The surface that the binder covers is built around one helix of the target, an M67 family metallopeptidase from Ferrovibrio. Nonpolar side chains line the start and middle of this helix, arginines cluster toward its far end, and neighboring loops add acidic and polar groups. The binder is a 64-residue minibinder that lays its β-strands across the site. Every structure and every effect on binding described here is predicted by computer, not measured.

Target sequence: MSALRLSRAQAAQLAQLGEAAWPREACALLVGDSNLRVTEIVPAANVSTDPEREFELDPAVHIATLRRLRENGGTNRIIGHWHSHPNGRDEPSAKDAAMVSDPGLVWLITAVHDGRALPLRAFQAVAAGAGFGFTPLAIRQD

Starting binder sequence: MYIYKIQKDVDLEDVLSELKILSHETVKNINEGELRILYKLINKDGEIVYVAKIDDYVYQLPRR

Each trial makes one or more replacements in the binder and is compared with the template, meaning the best design so far. The starting binder is the first template.

What does Arg36Phe, in the binder's third strand, do?

Predicted binding is about the same, and the template stays. The arginine has no steady partner, whereas the phenylalanine rests on target Ala60. Nearby, binder Ile30 reaches target Val61, and binder Glu32 forms a salt bridge with target Arg67 but also approaches the like charge of target Glu71. These added contacts bring no clear net benefit.

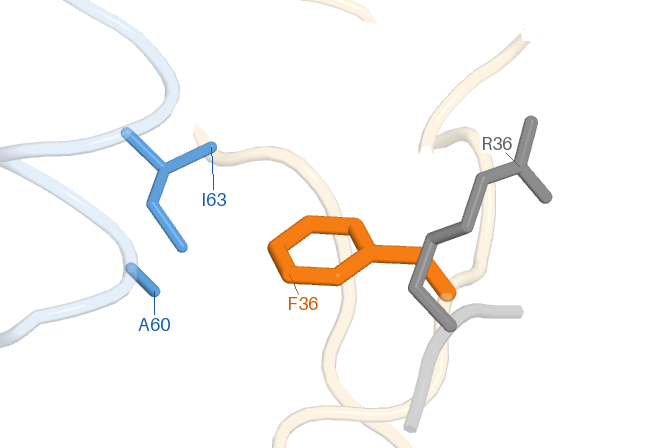
Arg36Phe is shown with target Ala60 and Ile63, with the old side chain in gray, the new one in orange and target residues in blue. Here and below, any dashes link polar atoms that lie close in one sampled model; the text follows the consensus of the predictions, so the two can differ.

How does Pro62Ile, in the fifth strand, fare?

It outperforms the template in silico and takes its place. The proline lies against target Ser101, yet the isoleucine makes no lasting contact. Instead, the whole binder shifts: its Tyr2 now hydrogen-bonds to target Glu56 and the backbone of target Leu57, and its Met1 meets target His81. Binder Lys40 and Arg63 lose salt bridges to target Glu56 and Glu54, respectively, and binder Ile3 leaves target Asp102. Proline constrains the backbone while isoleucine suits a strand, so the benefit may come from how the strand settles.

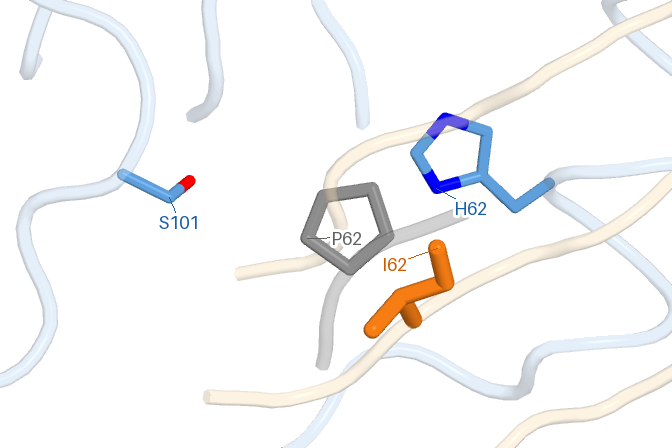
Pro62Ile is shown with target His62 and Ser101.

What happens with Leu61Gln, one position earlier?

Predicted affinity is far lower, and the replacement is dropped. The leucine nestles among target Pro59, His62 and Ile63 at the start of the helix. With glutamine, the binder has no reliable modelled position. A polar amide is probably a poor substitute for a branched hydrocarbon on this largely nonpolar patch.

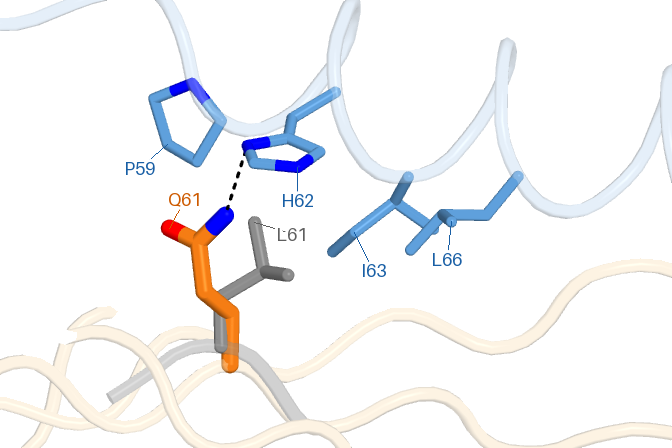
Leu61Gln appears with target Pro59, His62, Ile63 and Leu66.

What comes of Tyr4Glu+Arg36Phe, in the first and third strands?

Predicted binding is far stronger, and this variant becomes the template. Binder Glu4 keeps the tyrosine's contact with target Leu66 and adds a hydrogen bond to target His62. Binder Arg36, which by now sits near the like charge of target Arg67, gives way to a neutral ring on target Ala60. Binder Met1 also trades target His81 for Phe55, Glu56 and Met99.

The new hydrogen bond and the relief of repulsion could both help. Arg36Phe alone makes little difference in the starting binder, but that is before the shift in position, so neither replacement can take sole credit.

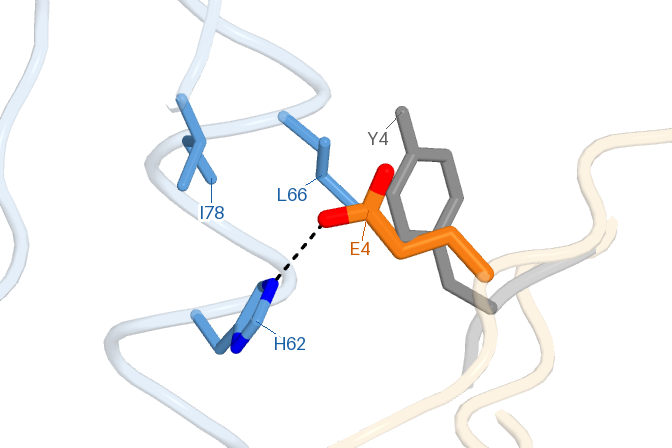
Tyr4Glu is drawn with target His62, Leu66 and Ile78.

Does Ile3Lys, in the first strand, make a difference?

Computed binding holds about level, so the isoleucine stays. It leans on target Ser101, which the lysine only grazes. This contact with a target loop seems to contribute little.

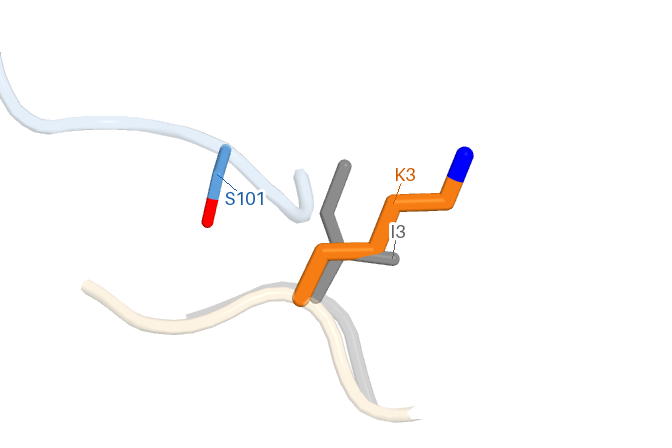
Ile3Lys is shown beside target Ser101.

How does the fifth strand respond to Leu61Pro?

The variant underperforms the template in silico by a wide margin and is set aside. No dependable complex emerges to replace the one in which leucine covers target Pro59, His62 and Ile63. Proline is nonpolar, but it lacks both leucine's reach and a backbone NH for strand pairing, which suggests that shape matters here as well as greasiness.

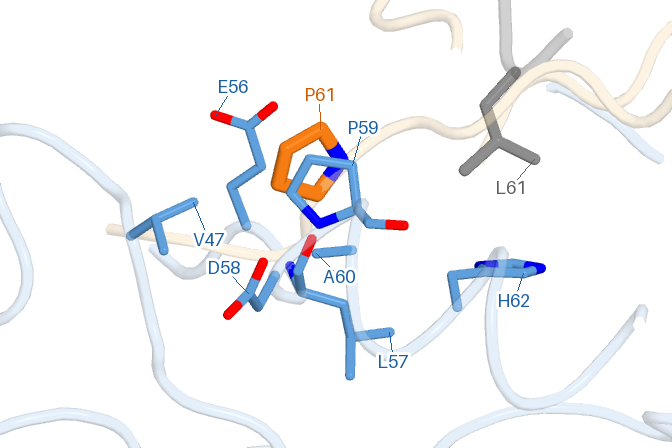
Leu61Pro is laid onto the earlier design's pose, with target residues including Leu57, Pro59 and His62.

And Leu61Lys, at the same position?

Computed binding goes down sharply, and leucine is retained. The lysine still touches target Pro59 and His62, and it even hydrogen-bonds to that histidine and the backbone of target Leu57. However, the contact with target Ile63 disappears, binder Tyr2 loses its hydrogen bonds to target Glu56 and Leu57, and binder Met1 leaves that glutamate. The new polar bonds apparently cannot repay the lost nonpolar fit and the disturbed neighbors.

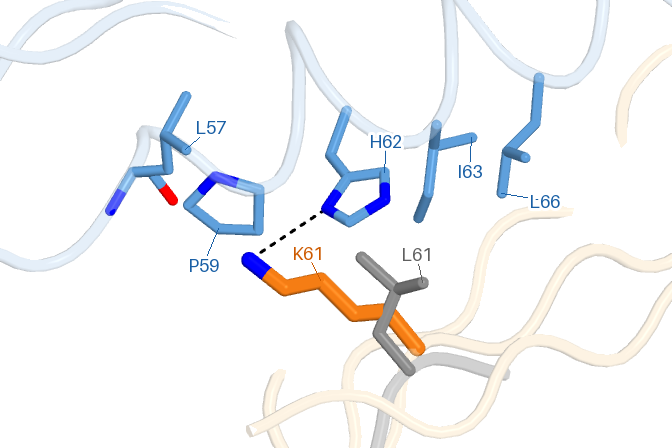
Leu61Lys appears with target Leu57, Pro59, His62, Ile63 and Leu66.

What is the effect of Arg64Ile, at the binder's C-terminus?

Predicted affinity is essentially unchanged, and so the template stands. The arginine touches target Ser101, and the isoleucine touches target Met99 as well. Meanwhile, binder Met1 gains target His81 but loses target Glu56 and its backbone hydrogen bond to target Ser101. Gains and losses at the two chain ends may cancel.

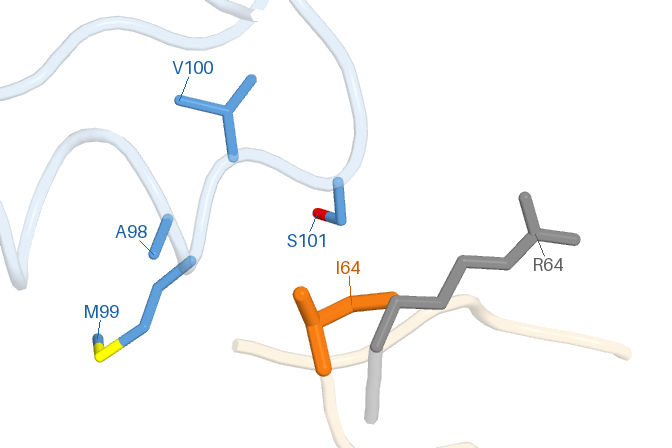
Arg64Ile is drawn with target Ala98, Met99, Val100 and Ser101.

How does Asn29Leu+Tyr57Ile, in the second and fifth strands, compare?

It performs about as well as the template in silico and is not adopted. Binder Asn29 only brushes target Ala64 and Arg67, while the leucine settles on that alanine. Binder Ile57 lies against target Arg70 as the tyrosine does, and binder Arg64 picks up target Met99. The extra nonpolar contact yields no evident advantage for the pair.

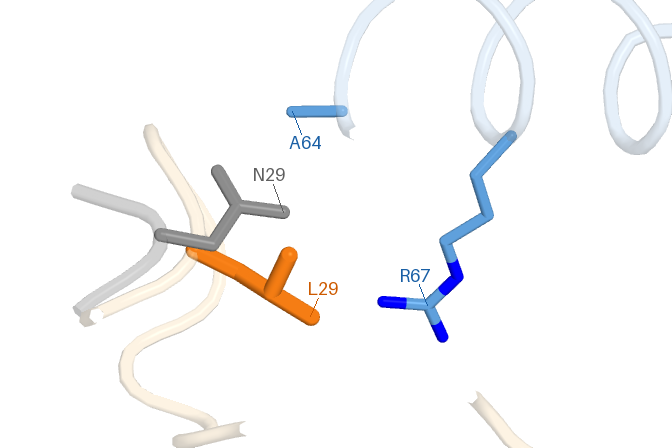
Asn29Leu is shown with target Ala64 and Arg67.

What follows from Ala52Tyr, in the fourth strand?

This replacement is expected to reduce affinity greatly, so alanine remains. Both side chains touch target Ile63, and the contacts alone do not explain the drop. One plausible reading is that a space suited to a methyl group cannot take an aromatic ring without strain.

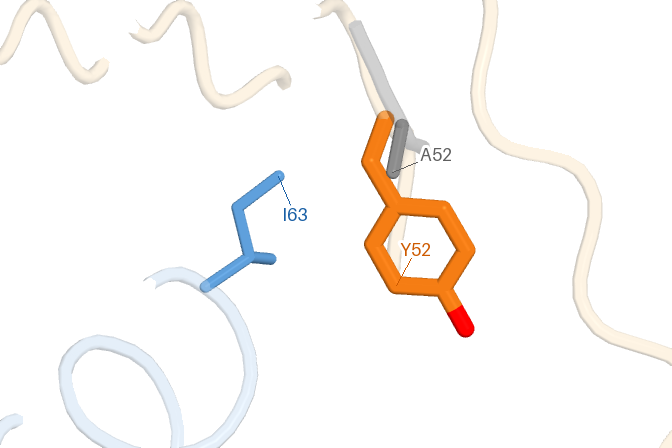
Ala52Tyr is shown beside target Ile63.

What about Leu38Lys, in the third strand?

Predicted binding is much weaker, and the template is kept. The leucine covers target Pro59 and Ala60, whereas the lysine variant cannot be placed on the target with any certainty. Neither of those target side chains can compensate a charge, so drawing lysine out of water there is likely to be costly.

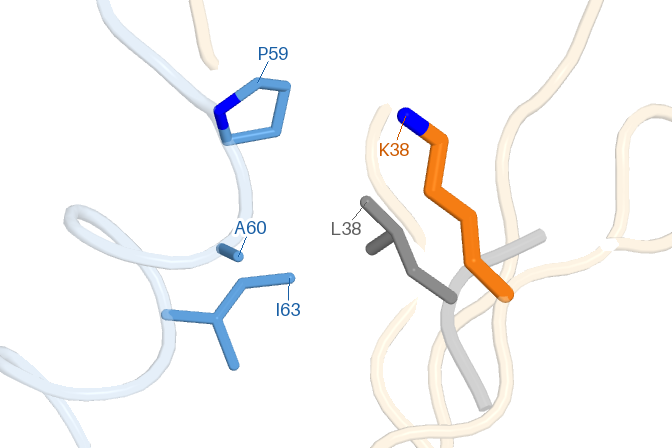
Leu38Lys appears with target Pro59, Ala60 and Ile63.

Where does Met1His+Tyr59Asp, at the N-terminus and in the fifth strand, lead?

Computed binding falls steeply, and neither replacement is carried forward. Binder Met1 sits among target Phe55, Glu56, Leu57 and Met99, with its backbone hydrogen-bonded to target Ser101. Binder Tyr59 spans target Ile63, Leu66 and Arg67 and hydrogen-bonds to target Arg70. The variant has no trustworthy bound arrangement. Both replacements remove well-packed side chains, and this trial cannot divide the loss between them.

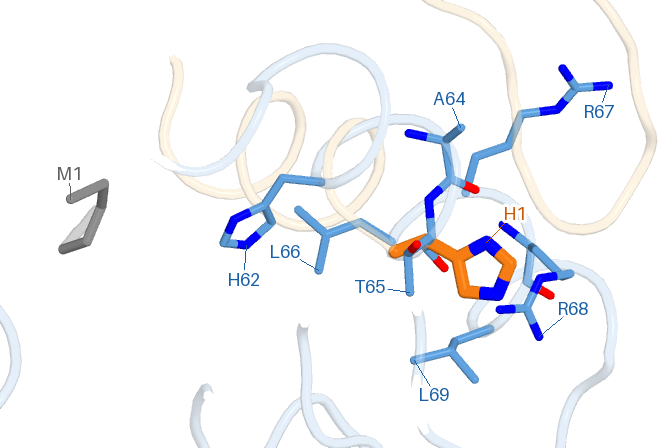
Met1His is laid onto the earlier design's pose, with target residues including His62, Leu66 and Arg67.

How does Leu38Phe+Tyr50Gln, in the third and fourth strands, turn out?

Predicted affinity is much lower, and the pair is discarded. Binder Phe38 keeps the leucine's contacts with target Pro59 and Ala60 and adds target Ile63. Binder Gln50 still touches target Pro59 but lacks the tyrosine's hydrogen bond to target Glu56.

Elsewhere, binder Glu4 gains packing against target His62, but binder Met1 leaves target Met99, and binder Tyr2 loses its hold on target Pro59 and the Leu57 backbone. Crowding by the new ring, the missing hydrogen bond, or both could be responsible.

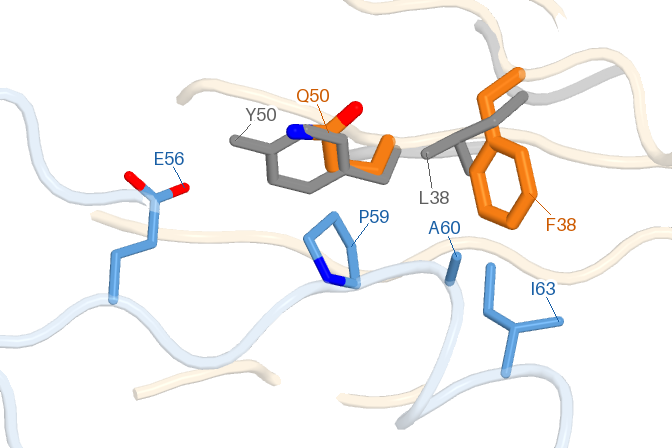
Leu38Phe+Tyr50Gln is drawn with target Glu56, Pro59, Ala60 and Ile63.

What does Ile3Thr do in the first strand?

Predicted binding scarcely moves, and the template stays. The threonine only skims target Ser101 and Asp102, where the isoleucine rests on the serine. Together with the lysine result, this suggests that binder position 3 tolerates quite different side chains.

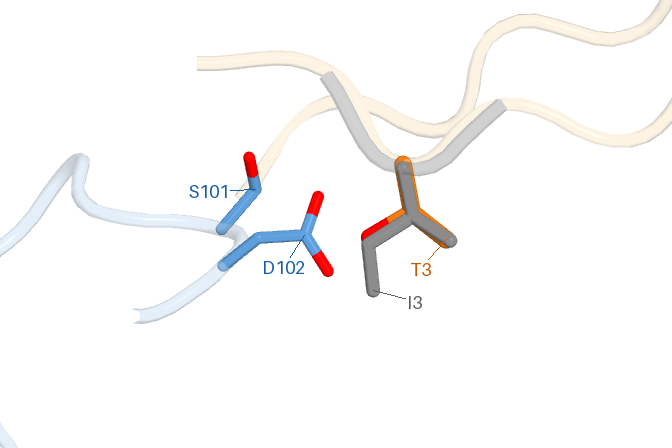
Ile3Thr is shown with target Ser101 and Asp102.

And Ile6Ser, farther along that strand?

The variant roughly matches the template in silico and is not kept. The isoleucine touches target Leu66, while the small, polar serine finds no consistent partner. Binder Glu4 and Tyr59 also cover that leucine, which may be why the contact can be spared.

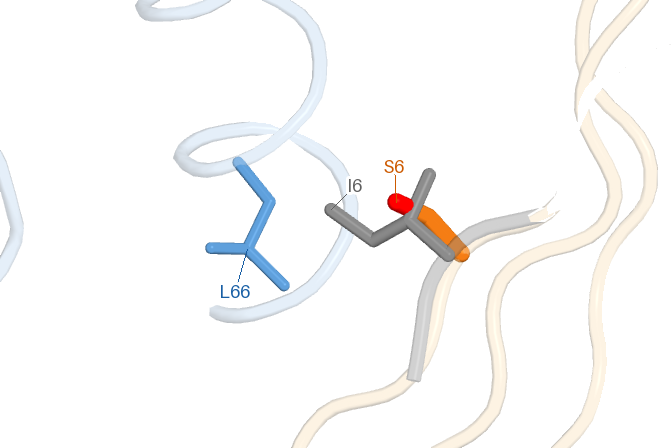
Ile6Ser appears beside target Leu66.

What does Tyr59Asp do by itself?

Predicted binding is far weaker, so the tyrosine stays. Without its ring across target Ile63, Leu66 and Arg67 and its hydrogen bond to target Arg70, the binder finds no convincing placement. Aspartate might seem a natural partner for arginines, but it is probably too short and polar to cover the helix. This replacement suffices for a large loss without Met1His, whose own effect remains unknown.

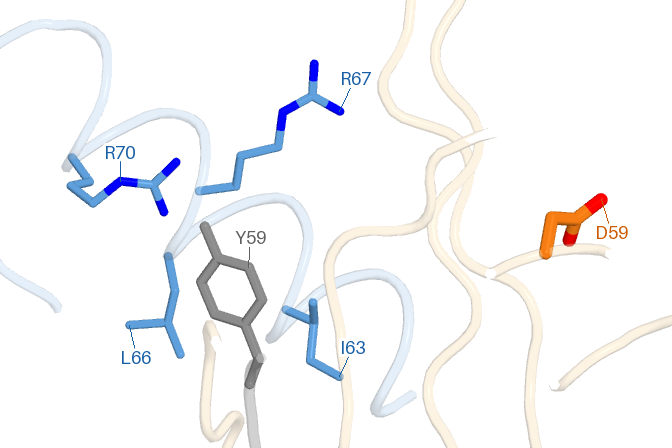
Tyr59Asp is laid onto the earlier design's pose, with target Ile63, Leu66, Arg67 and Arg70.

How does Glu32Asp, in the loop between the second and third strands, fare?

It is expected to enhance affinity and joins the template. The glutamate hardly engages target Arg67, whereas the aspartate forms a salt bridge with it, and binder Glu34 gives up its own bridge to that arginine. Binder Asn31 now lies against target Arg68 and hydrogen-bonds to it and to the backbone of target Ala64. The charge is unchanged, so the shorter side chain presumably lets the loop fit the helix more closely.

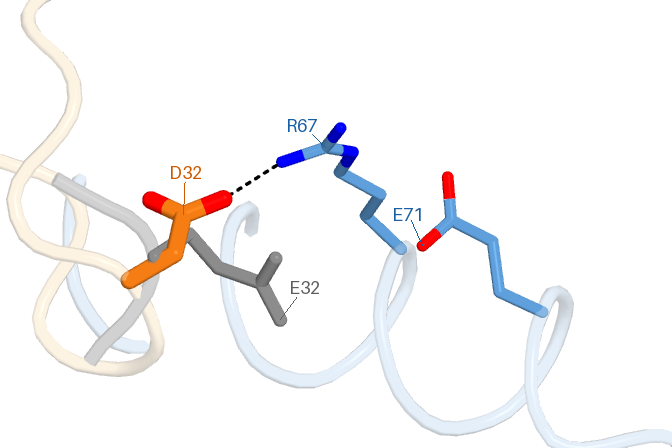
Glu32Asp is drawn with target Arg67 and Glu71.

What happens with Tyr50Leu+Leu61Glu, in the fourth and fifth strands?

Computed binding goes down a long way, and the template is retained. Binder Tyr50 normally hydrogen-bonds to target Glu56 and rests on target Pro59, while binder Leu61 covers target Pro59, His62 and Ile63. The variant gives no well-defined complex. A charge at position 61 is a likely cause, given the other replacements there, but losing the tyrosine may also contribute.

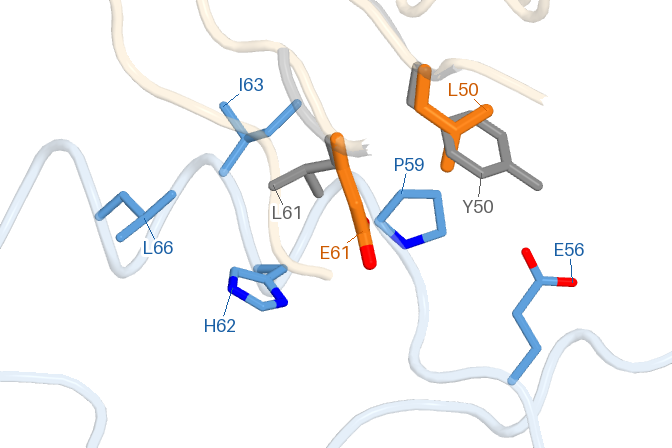
Tyr50Leu+Leu61Glu is laid onto the earlier design's pose, with target Glu56, Pro59, His62, Ile63 and Leu66.

What is the effect of Tyr57Trp, in the fifth strand?

Predicted affinity stays about where it is, and tyrosine is kept. In this template the tyrosine both lies against target Arg70 and hydrogen-bonds to it, while tryptophan preserves only the packing. Either the hydrogen bond is worth little or the larger ring makes up for it.

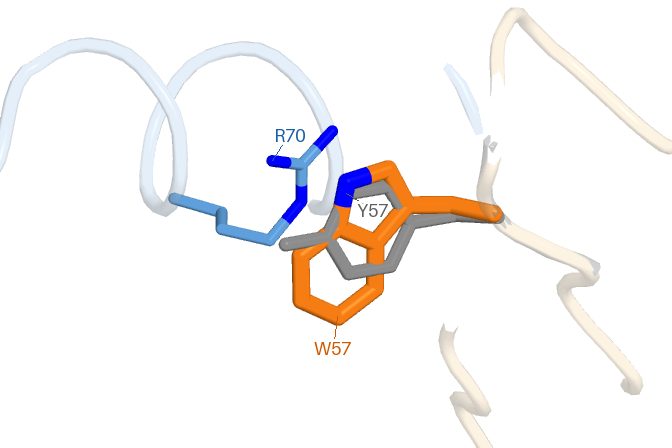
Tyr57Trp is shown beside target Arg70.

Which design is best overall?

It is the one carrying Tyr4Glu+Glu32Asp+Arg36Phe+Pro62Ile. Its predicted binding is far stronger than that of the starting binder, and its interface is modelled with confidence.

Final binder sequence: MYIEKIQKDVDLEDVLSELKILSHETVKNINDGELFILYKLINKDGEIVYVAKIDDYVYQLIRR

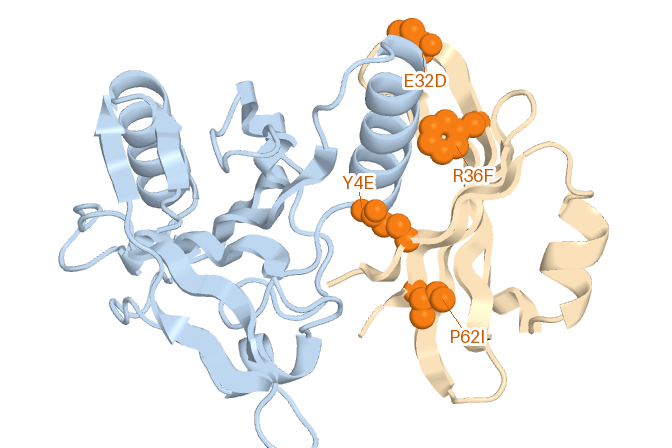
The whole final complex is shown with the target in pale blue, the binder in pale orange and the side chains that differ from the start as orange spheres.

What does this target want from a binder?

The predictions favor closely fitted, mostly nonpolar cover for the target helix at Pro59, Ala60, Ile63 and Leu66. On the binder, that means leucines at 38 and 61, a small alanine at 52, and a tyrosine at 59 that also hydrogen-bonds to target Arg70.

Around this core, they favor well-placed polar groups: binder Asp32 facing target Arg67, Asn31 facing target Arg68, and Tyr2 and Tyr50 facing target Glu56, although only position 32 among these is tested alone. Binder Glu4, beside target His62, and Phe36, on target Ala60, are favored as a pair. Isoleucine is preferred to proline at binder position 62, seemingly for its effect on the backbone. Binder positions 3, 6, 57 and 64 tolerate the replacements tried.

The predictions disfavor polar or charged side chains and proline at binder position 61, lysine at 38, aspartate at 59, a bulky ring at 52, and Leu38Phe+Tyr50Gln together. They reward an intact core with a well-fitted rim more than added contacts for their own sake.